# Designing an antibody against a bacterial ankyrin repeat protein

The target is a bacterial ankyrin repeat domain-containing protein: MSGGKDINEALMDAAADCNVEEVKRCLEQGADPNYFHPVGDNHMQPTTPLRLLMFRLSDSLLEDHHFPKLAEIAKLLLKYGADPKPALEIAEHRYGKYDPHAKGPFMDVWHIIANATEEQ

The starting antibody Fv, with VH and VL each numbered sequentially: VH: QVQLQQPGTDLVKPGASVKLSCKASGYNFTNLNLHWVKQRPGQGLEWIGNIFNAFDKINQNEKFKNKATLTVDKSSSTAYMHLSSLTSEDSAVYYCAIKVMYYLYWGQGTTLTVSS VL: DIVMTQSQKFMSTSVGDRVSVTCKASQNIDSFVAWYQQKPGQSPKALIYSASSRASGVPDRFTGSGSGTDFTLTISDVQSEDLTEYFCEQNLALPYTFGGGTKLEIK

Backbone model:
């Protein structure tokens, strides 16, 4: 097998692992914040980085410390030009209608992404 | 370790009501995403609804809106499903399950028998 | 609601064979499909998620494929414990829906 690792695949792995510093490094090195990962390999749907975060939010095994990291990753992705619309579409399919007044660490992440569409 | 505890069986009369329980342990109760599924022989699996504890959202299959009521006790990490006006059509195994990544992790199920 | 159809309720096979269980969605669901195995008297257990990814602890003989509307669970080198029932599930959108199931039987 070849030993090279694509920077976009590294971005997807870092986002899945809630690794804020690695996400930042990948984006600084030119990773595409709208990269579409086409293969459902090893814990990953065919998805974009922001959609991946919305899938992670449904995981009952998440711990409290993951939510601030997911929020930070969402902000980083948006800063580098991630399109929020695909993530918001899938969120409503999976979680129901968006409630802008709902509170909690889960909703902090959703609010960050939802507020990005208001500014666009 | 992740565990979902359900009572094994229940036998009830037609017209009665029953409250089924599902106690979750080993989970972050803040992000509990707990589902209920009905299984009748020959009828397959039917999704009843879920509870998103993280933002107090209950979603329910329209088929069951007048049959099932879903609740949760956050302090004990226990989900409940109340089934009303029981008939033989309600005889089934009822599973609770939690969303783990991209699939469901199932409890052992409660076998409900509605019989005169 | 998204309808999931498993057109074969029963399939005959032999230990050591290769068998494929199919599932069709009524609309495009990308790869939001899971496959479950259910043995008699037991709860369902996940085999495949995201159409092609194996759940933890699932033997390599179970593979999943497909995207869009047509999905396949393939069992290579069938073992006697595999002669049981398999369900597909779409989990793109609520309400989640399941195929009707396919039982593998000894030939």
């Amino acid at each position: 097998m070849s030993g090279g690792k694509d920077i976009n695949e590294a971005l997807m792995d870092a986002a899945a692992d809630c690794n804020v510093e690695e996400v930042k490094r990948c984006l600084e090195q030119g990773a595409d914040p709208n990269y579409f990962h086409p293969v459902g390999d090893n814990h990953m749907q065919p998805t974009t980085p922001l959609r991946l975060l919305m899938f992670r939010l449904s995981d009952s095994l998440l711990e409290d410390h993951h939510f601030p990291k997911l929020a930070e990753i969402a902000k980083l992705l948006l800063k580098y030009g991630a399109d929020p619309k695909p993530a918001l579409e899938i969120a409503e399919h999976r979680y129901g209608k968006y409630d802008p007044h709902a509170k909690g660490p889960f909703m902090d992440v959703w609010h960050i992404i939802a507020n990005a569409t208001e500014e666009q | 370790q992740v565990q979902l505890q359900q009572p094994g069986t229940d036998l009830v009369k037609p017209g009665a009501s029953v409250k089924l329980s599902c106690k979750a342990s080993g989970y972050n109760f803040t992000n509990l995403n707990l589902h209920w599924v009905k299984q009748r022989p020959g009828q397959g699996l039917e999704w009843i609804g879920n509870i998103f504890n993280a933002f107090d959202k209950i979603n329910q299959n329209e088929k069951f809106k007048n049959k099932a009521t879903l609740t949760v006790d956050k302090s004990s990490s226990t989900a409940y499903m109340h089934l009303s006006s029981l008939t033989s059509e309600d005889s089934a195994v009822y599973y609770c399950a939690i969303k783990v990544m991209y699939y469901l992790y199932w409890g052992q199920g409660t076998t409900l028998t509605v019989s005169s | 609601d998204i309808v999931m159809t498993q057109s074969q309720k029963f399939m005959s096979t032999s230990v050591g064979d290769r068998v494929s269980v199919t599932c069709k969605a009524s609309q495009n669901i990308d790869s939001f499909v899971a496959w479950y195995q259910q043995k008699p008297g037991q709860s369902p257990k996940a085999l495949i998620y995201s159409a092609s990814s194996r759940a933890s602890g699932v033997p390599d003989r179970f593979t999943g494929s497909g995207s869009g509307t047509d999905f396949t669970l393939t069992i290579s080198d069938v073992q006697s414990e595999d002669l049981t029932e398999y369900f597909c599930e779409q989990n793109l959108a609520l309400p989640y829906t399941f195929g009707g199931g396919t039982k593998l039987e000894i030939k």

All structures and effects on binding described here are computed, and none is measured in an experiment.

## CDR-H3 and CDR-H1

The first variant is VH I98L, at a CDR-H3 isoleucine that rests against target S60. My guess, from the prediction, is that it weakens binding. The variant has no reliable modelled pose, so contacts cannot explain the loss. The starting design remains the template, the best design so far and the basis for the next variant.

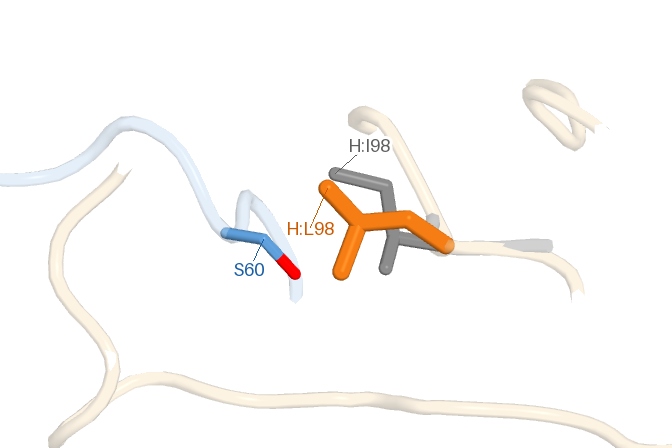
VH I98L beside target S60, with the old side chain in gray, the new one in orange and the target in blue. In every panel, a dashed line is a polar contact in that particular model; the text goes by what most predictions agree on, which may be fewer bonds.

VH N28I replaces a CDR-H1 asparagine that hydrogen bonds to target D64. The predicted outcome is a gain in binding, and this becomes the template. The isoleucine makes no lasting contact itself, but VH Y27 gains hydrogen bonds to target E63 and the backbone of target L61, while VH F29 settles against target S60. The benefit probably comes from how the loop presents these neighbours.

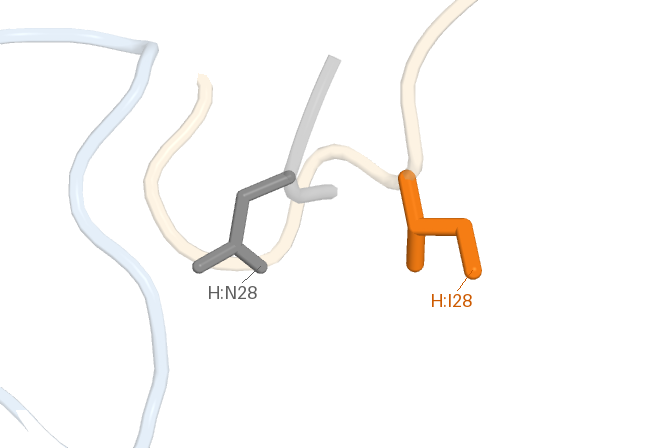
VH N28I, with the old binder laid onto the new pose and no target residue near enough to draw.

## CDR-H3 and CDR-L3

VH M101E + VL Y96F changes a methionine lying against target R56 and D59, and a tyrosine that grazes target R94. What the pair does to predicted binding is strengthen it, so both mutations join the template. VH E101 hydrogen bonds to target D59 through its backbone, and VL F96 stays on the fringe of target R94. Elsewhere, VL F32 gains contact with target R94, and VH F52 replaces VH A54 against target F106. A negative charge may suit this arginine-bearing surface, but neither mutation can be credited alone.

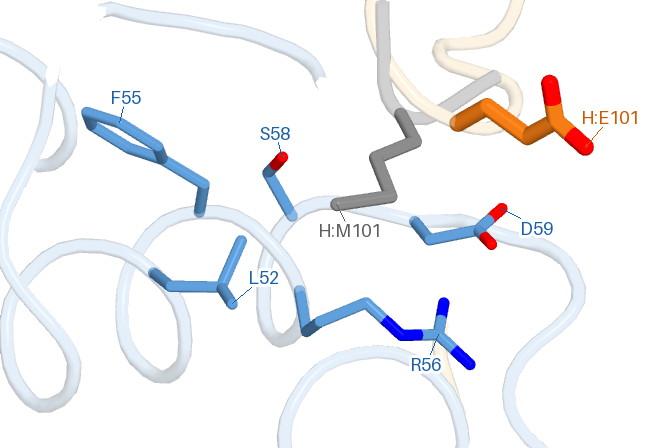
VH M101E among target L52, F55, R56, S58 and D59.

VL L92Y replaces a CDR-L3 leucine that touches target I90. It leaves the modelled hold on the target tighter and is carried forward. The tyrosine keeps that contact and also reaches target H93, suggesting that a broad ring covers this face of the helix better than leucine does.

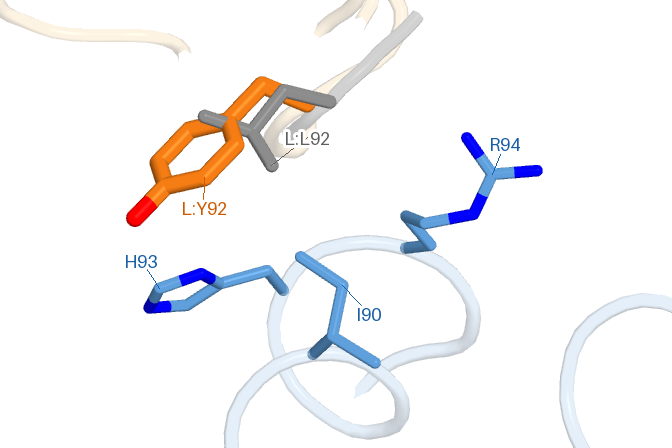
VL L92Y with target I90, H93 and R94.

VH V100G removes a side chain that sits against target L61. Benchmarked against the template, the variant ranks lower for predicted binding. Glycine only skims the target, and VH Y27 shifts toward target S60, losing its hold on target L61 and its hydrogen bond to target E63. Valine likely supplies both a hydrophobic partner for the target's leucine and some stiffness in the loop.

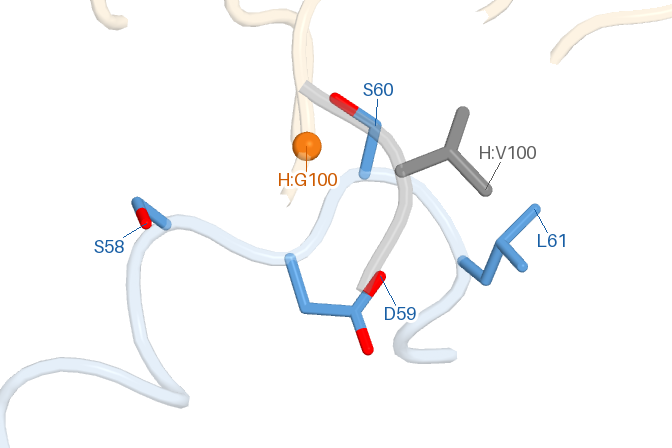
VH V100G with target S58, D59, S60 and L61.

VH K99P changes a lysine that contacts target S58, hydrogen bonds to target S60 through its backbone, and lies near the like charge of target R94. The expectation from the model is that this weakens binding. Proline retains the bonding to target S60 but loses target S58, and VH Y27 again slips off target L61. Any relief from charge repulsion seems to be outweighed by lost packing or a more constrained backbone.

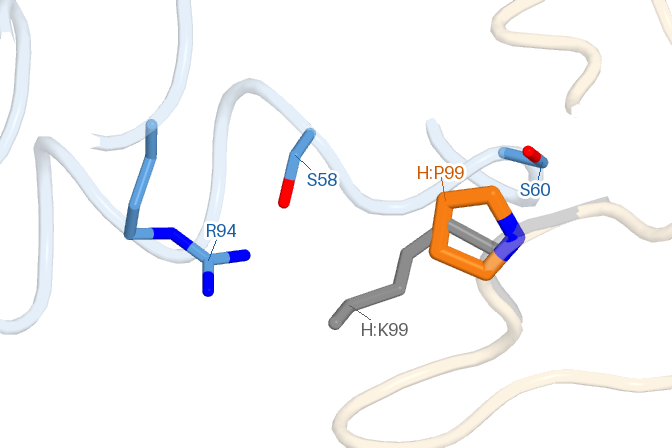
VH K99P with target S58, S60 and R94.

VL Y92P replaces the tyrosine spanning target I90 and H93. The computed outcome is a large loss of binding. No trustworthy pose emerges, so the cause is uncertain, though proline removes the aromatic surface and may also distort CDR-L3.

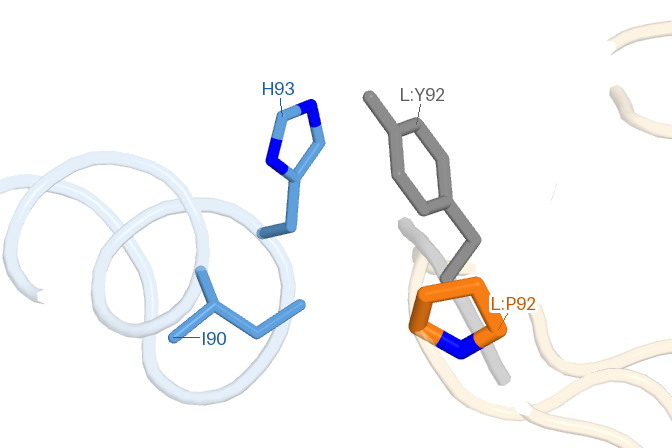
VL Y92P with target I90 and H93.

## CDR-L1, CDR-H1 and the loops between them

VH K57T + VL F32N alters a CDR-H2 lysine touching target G96 and a CDR-L1 phenylalanine nestled against target F55, I90 and R94. What this does to binding, in the model, is weaken it. VH T57 has no persistent contact, while VL N32 hydrogen bonds to target Q45 and R94. In CDR-H2, VH F55 also loses target W110, and VH N59 loses its bond to the backbone of target Y95. New polar bonds apparently do not repay the lost packing, though either mutation could be responsible.

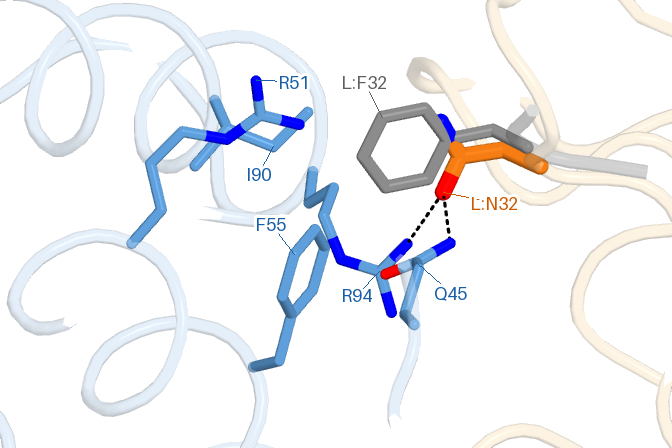
VL F32N with target Q45, R51, F55, I90 and R94.

VH N31S + VH L32I changes adjacent CDR-H1 residues. The asparagine hydrogen bonds to the backbone of target L57 and D59 and leans on target L62 and F67, while the leucine just brushes target S60. The pair leaves the predicted hold looser than the template's. Serine keeps the packing but bonds to the backbone of target L62 instead, isoleucine remains marginal, and VH Y27 loses target E63. Serine may be too short to make asparagine's bonds, but this variant cannot separate the two mutations.

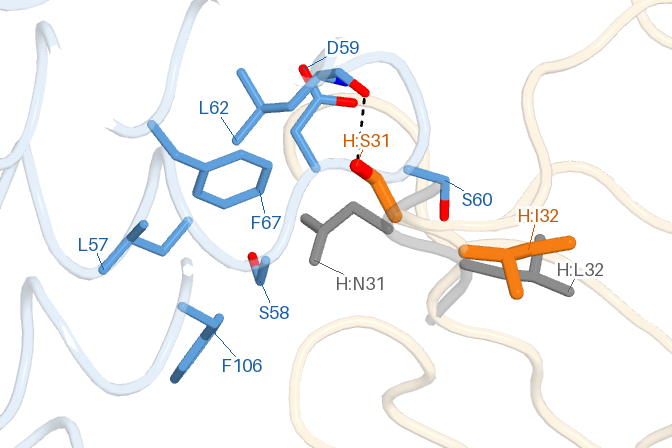
VH N31S + VH L32I with target L57 through S60, L62, F67 and F106.

VH Y27M + VL Y92N replaces two tyrosines. The first touches and hydrogen bonds to target L61 and E63, and the second covers target I90 and H93. Set against the template, the variant ranks far lower for computed binding. VH M27 lies against target S60 instead, VL N92 hardly reaches the helix, and VH F29 loses target S60. Giving up aromatic contacts on two separate patches probably explains the drop, although each mutation's share is unknown.

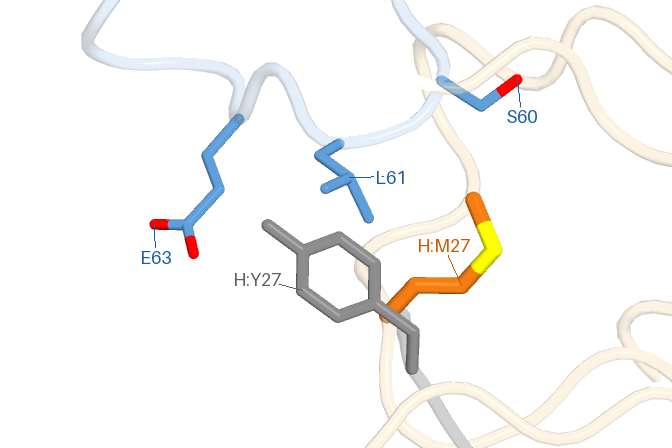
VH Y27M with target S60, L61 and E63.

VH N33R + VL A93S changes an asparagine hydrogen bonded to target S60 and the backbone of target S58, along with an alanine touching target H93. My reading of the prediction is that the pair greatly weakens binding. The pose is too uncertain to assign contacts. A long, positive arginine might crowd a site close to target R94, but the serine could contribute too.

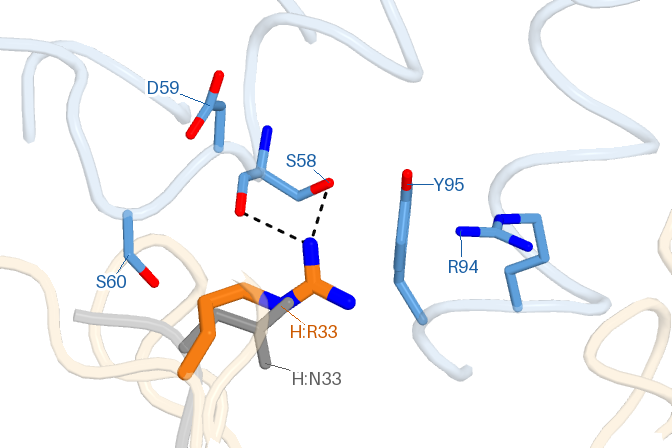
VH N33R with target S58, D59, S60, R94 and Y95.

## Around CDR-L2, CDR-H1 and the target's aromatic patch

VL Y49R mutates a framework tyrosine that has no regular contact with the target. The predicted outcome is no real change in binding, and the template keeps its tyrosine. Arginine lies against target H43 and hydrogen bonds to its side chain and backbone. The cost of ordering a flexible, charged residue and stripping away its water may cancel that gain.

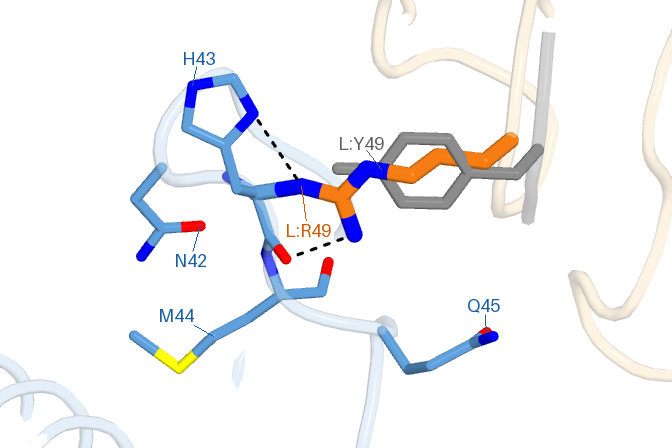
VL Y49R with target N42, H43, M44 and Q45.

VH L32I, this time alone, changes the leucine that brushes target S60. What it does to modelled binding is weaken it. Isoleucine makes equally little contact, but its neighbours rearrange: VH N31 gains hydrogen bonds to target D64 and the backbone of target L62, while VH Y27 loses target E63 and VH F29 loses target S60. Branching nearer the backbone may reshape CDR-H1, which could also account for the earlier loss alongside VH N31S.

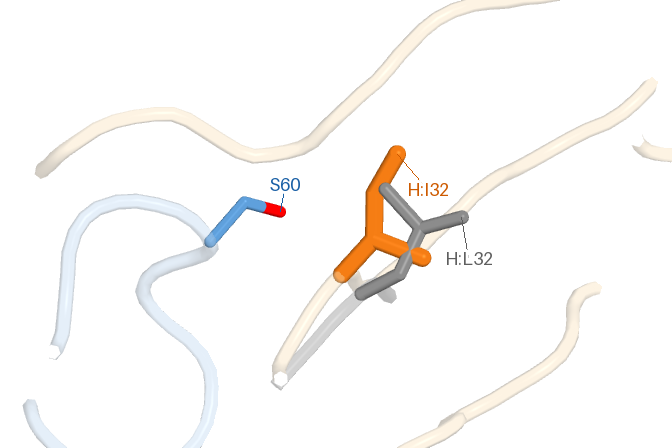
VH L32I beside target S60.

VL L94Y replaces a leucine that rests on target R94 and shares a backbone hydrogen bond with target H93. It leaves the predicted grip far looser. Tyrosine contacts target R94, Y95 and G96 and bonds to the backbone of target R94, but the bond to target H93 disappears. VL Y92 also loses target I90, and VH F52 and VH F55 lose target F106 and W110, respectively. The larger ring seems to push surrounding contacts apart.

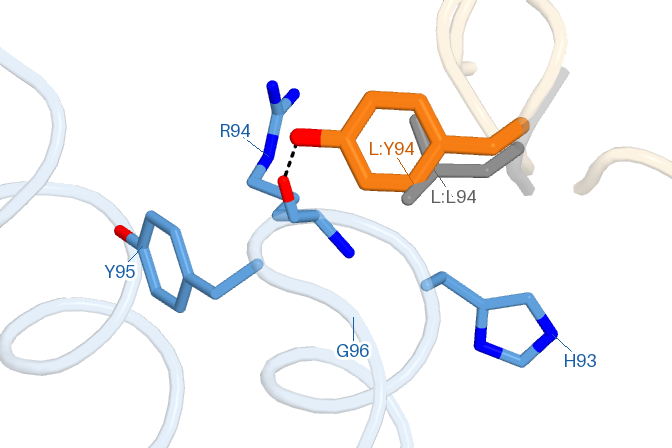
VL L94Y with target H93, R94, Y95 and G96.

VH F29I + VH F55L swaps two phenylalanines, the first against target S60 and the second against target F106, M107 and W110. Compared with the template, the variant ranks lower for predicted binding. VH L55 keeps those partners and adds target Y95, but VH I29 only grazes target S60, and VH Y27 loses its hydrogen bonds. That hints at a disturbed CDR-H1, though neither mutation is tested alone.

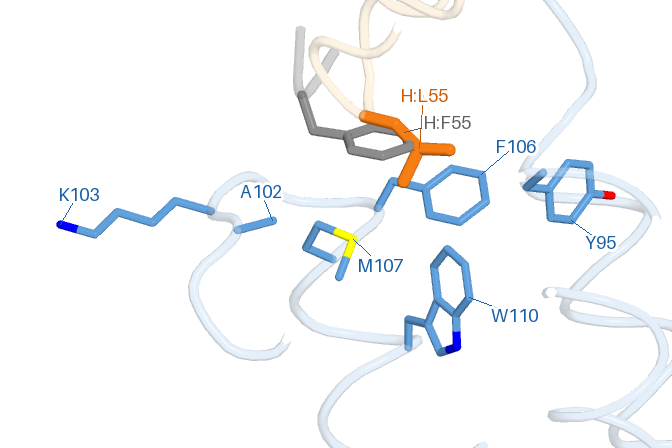
VH F55L with target Y95, F106, M107 and W110 among the surrounding residues.

VL S50Y changes a CDR-L2 serine that touches and hydrogen bonds to target Q45. My guess, going by the model, is that binding stays about the same, so the template is unchanged. Tyrosine lies against target Q45 and P46 and bonds to target R51 and the backbone of target P46. These contacts may simply compensate for losing the serine's hydrogen bond.

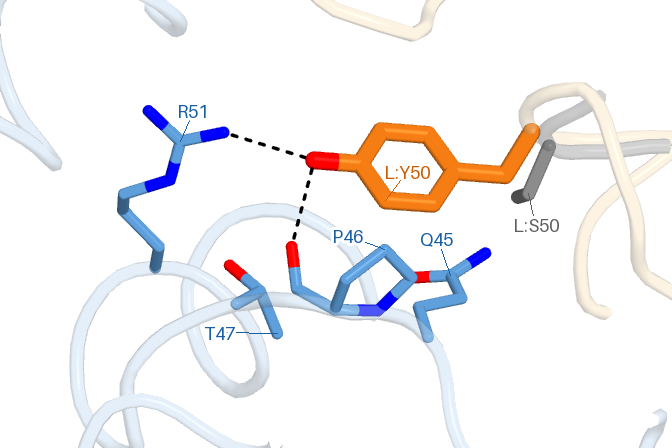
VL S50Y with target Q45, P46, T47 and R51.

## The whole interface

The best design carries VH N28I + VH M101E + VL L92Y + VL Y96F. It is predicted to bind far better than the starting antibody, and its interface is modelled with confidence.

Its sequence is: VH: QVQLQQPGTDLVKPGASVKLSCKASGYIFTNLNLHWVKQRPGQGLEWIGNIFNAFDKINQNEKFKNKATLTVDKSSSTAYMHLSSLTSEDSAVYYCAIKVEYYLYWGQGTTLTVSS VL: DIVMTQSQKFMSTSVGDRVSVTCKASQNIDSFVAWYQQKPGQSPKALIYSASSRASGVPDRFTGSGSGTDFTLTISDVQSEDLTEYFCEQNYALPFTFGGGTKLEIK

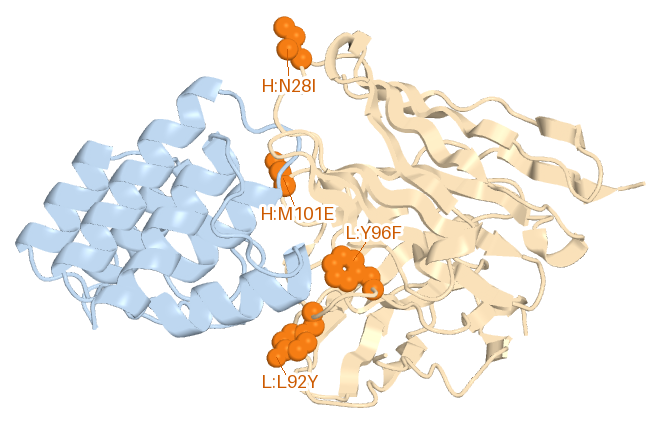
The final complex, with the target in pale blue, the binder in pale orange and side chains that differ from the start as orange spheres.

Along the target's stretch from L57 to D64, the predictions favor precisely placed hydrogen bonds backed by close packing. VH Y27, T30, N31 and N33 provide polar contacts, as do the backbones of VH K99 and E101, while VH F29 and V100 provide hydrophobic surface. Residues with little direct contact matter too: isoleucine is preferred over asparagine at VH 28, and leucine over isoleucine at VH 32. Glutamate at VH 101 and phenylalanine at VL 96 are supported only as a pair.

On the target's helices, the predictions favor aromatic and hydrophobic side chains. The clearest case is tyrosine at VL 92, across target I90 and H93. The best design also keeps VL F32 against target F55, I90 and R94, and VH F52 and VH F55 on the patch around target F106. At VL 94, leucine is strongly preferred to the bulkier tyrosine.

The predictions argue against proline at VH 99 or VL 92, glycine at VH 100 and leucine at VH 98. With less certainty, they also argue against arginine at VH 33 and against trading the contacting aromatic rings for smaller side chains. Extra contacts from VL 49 or VL 50 bring no clear computed benefit, so preserving the fit of the existing loops appears to matter more than adding bonds at the rim.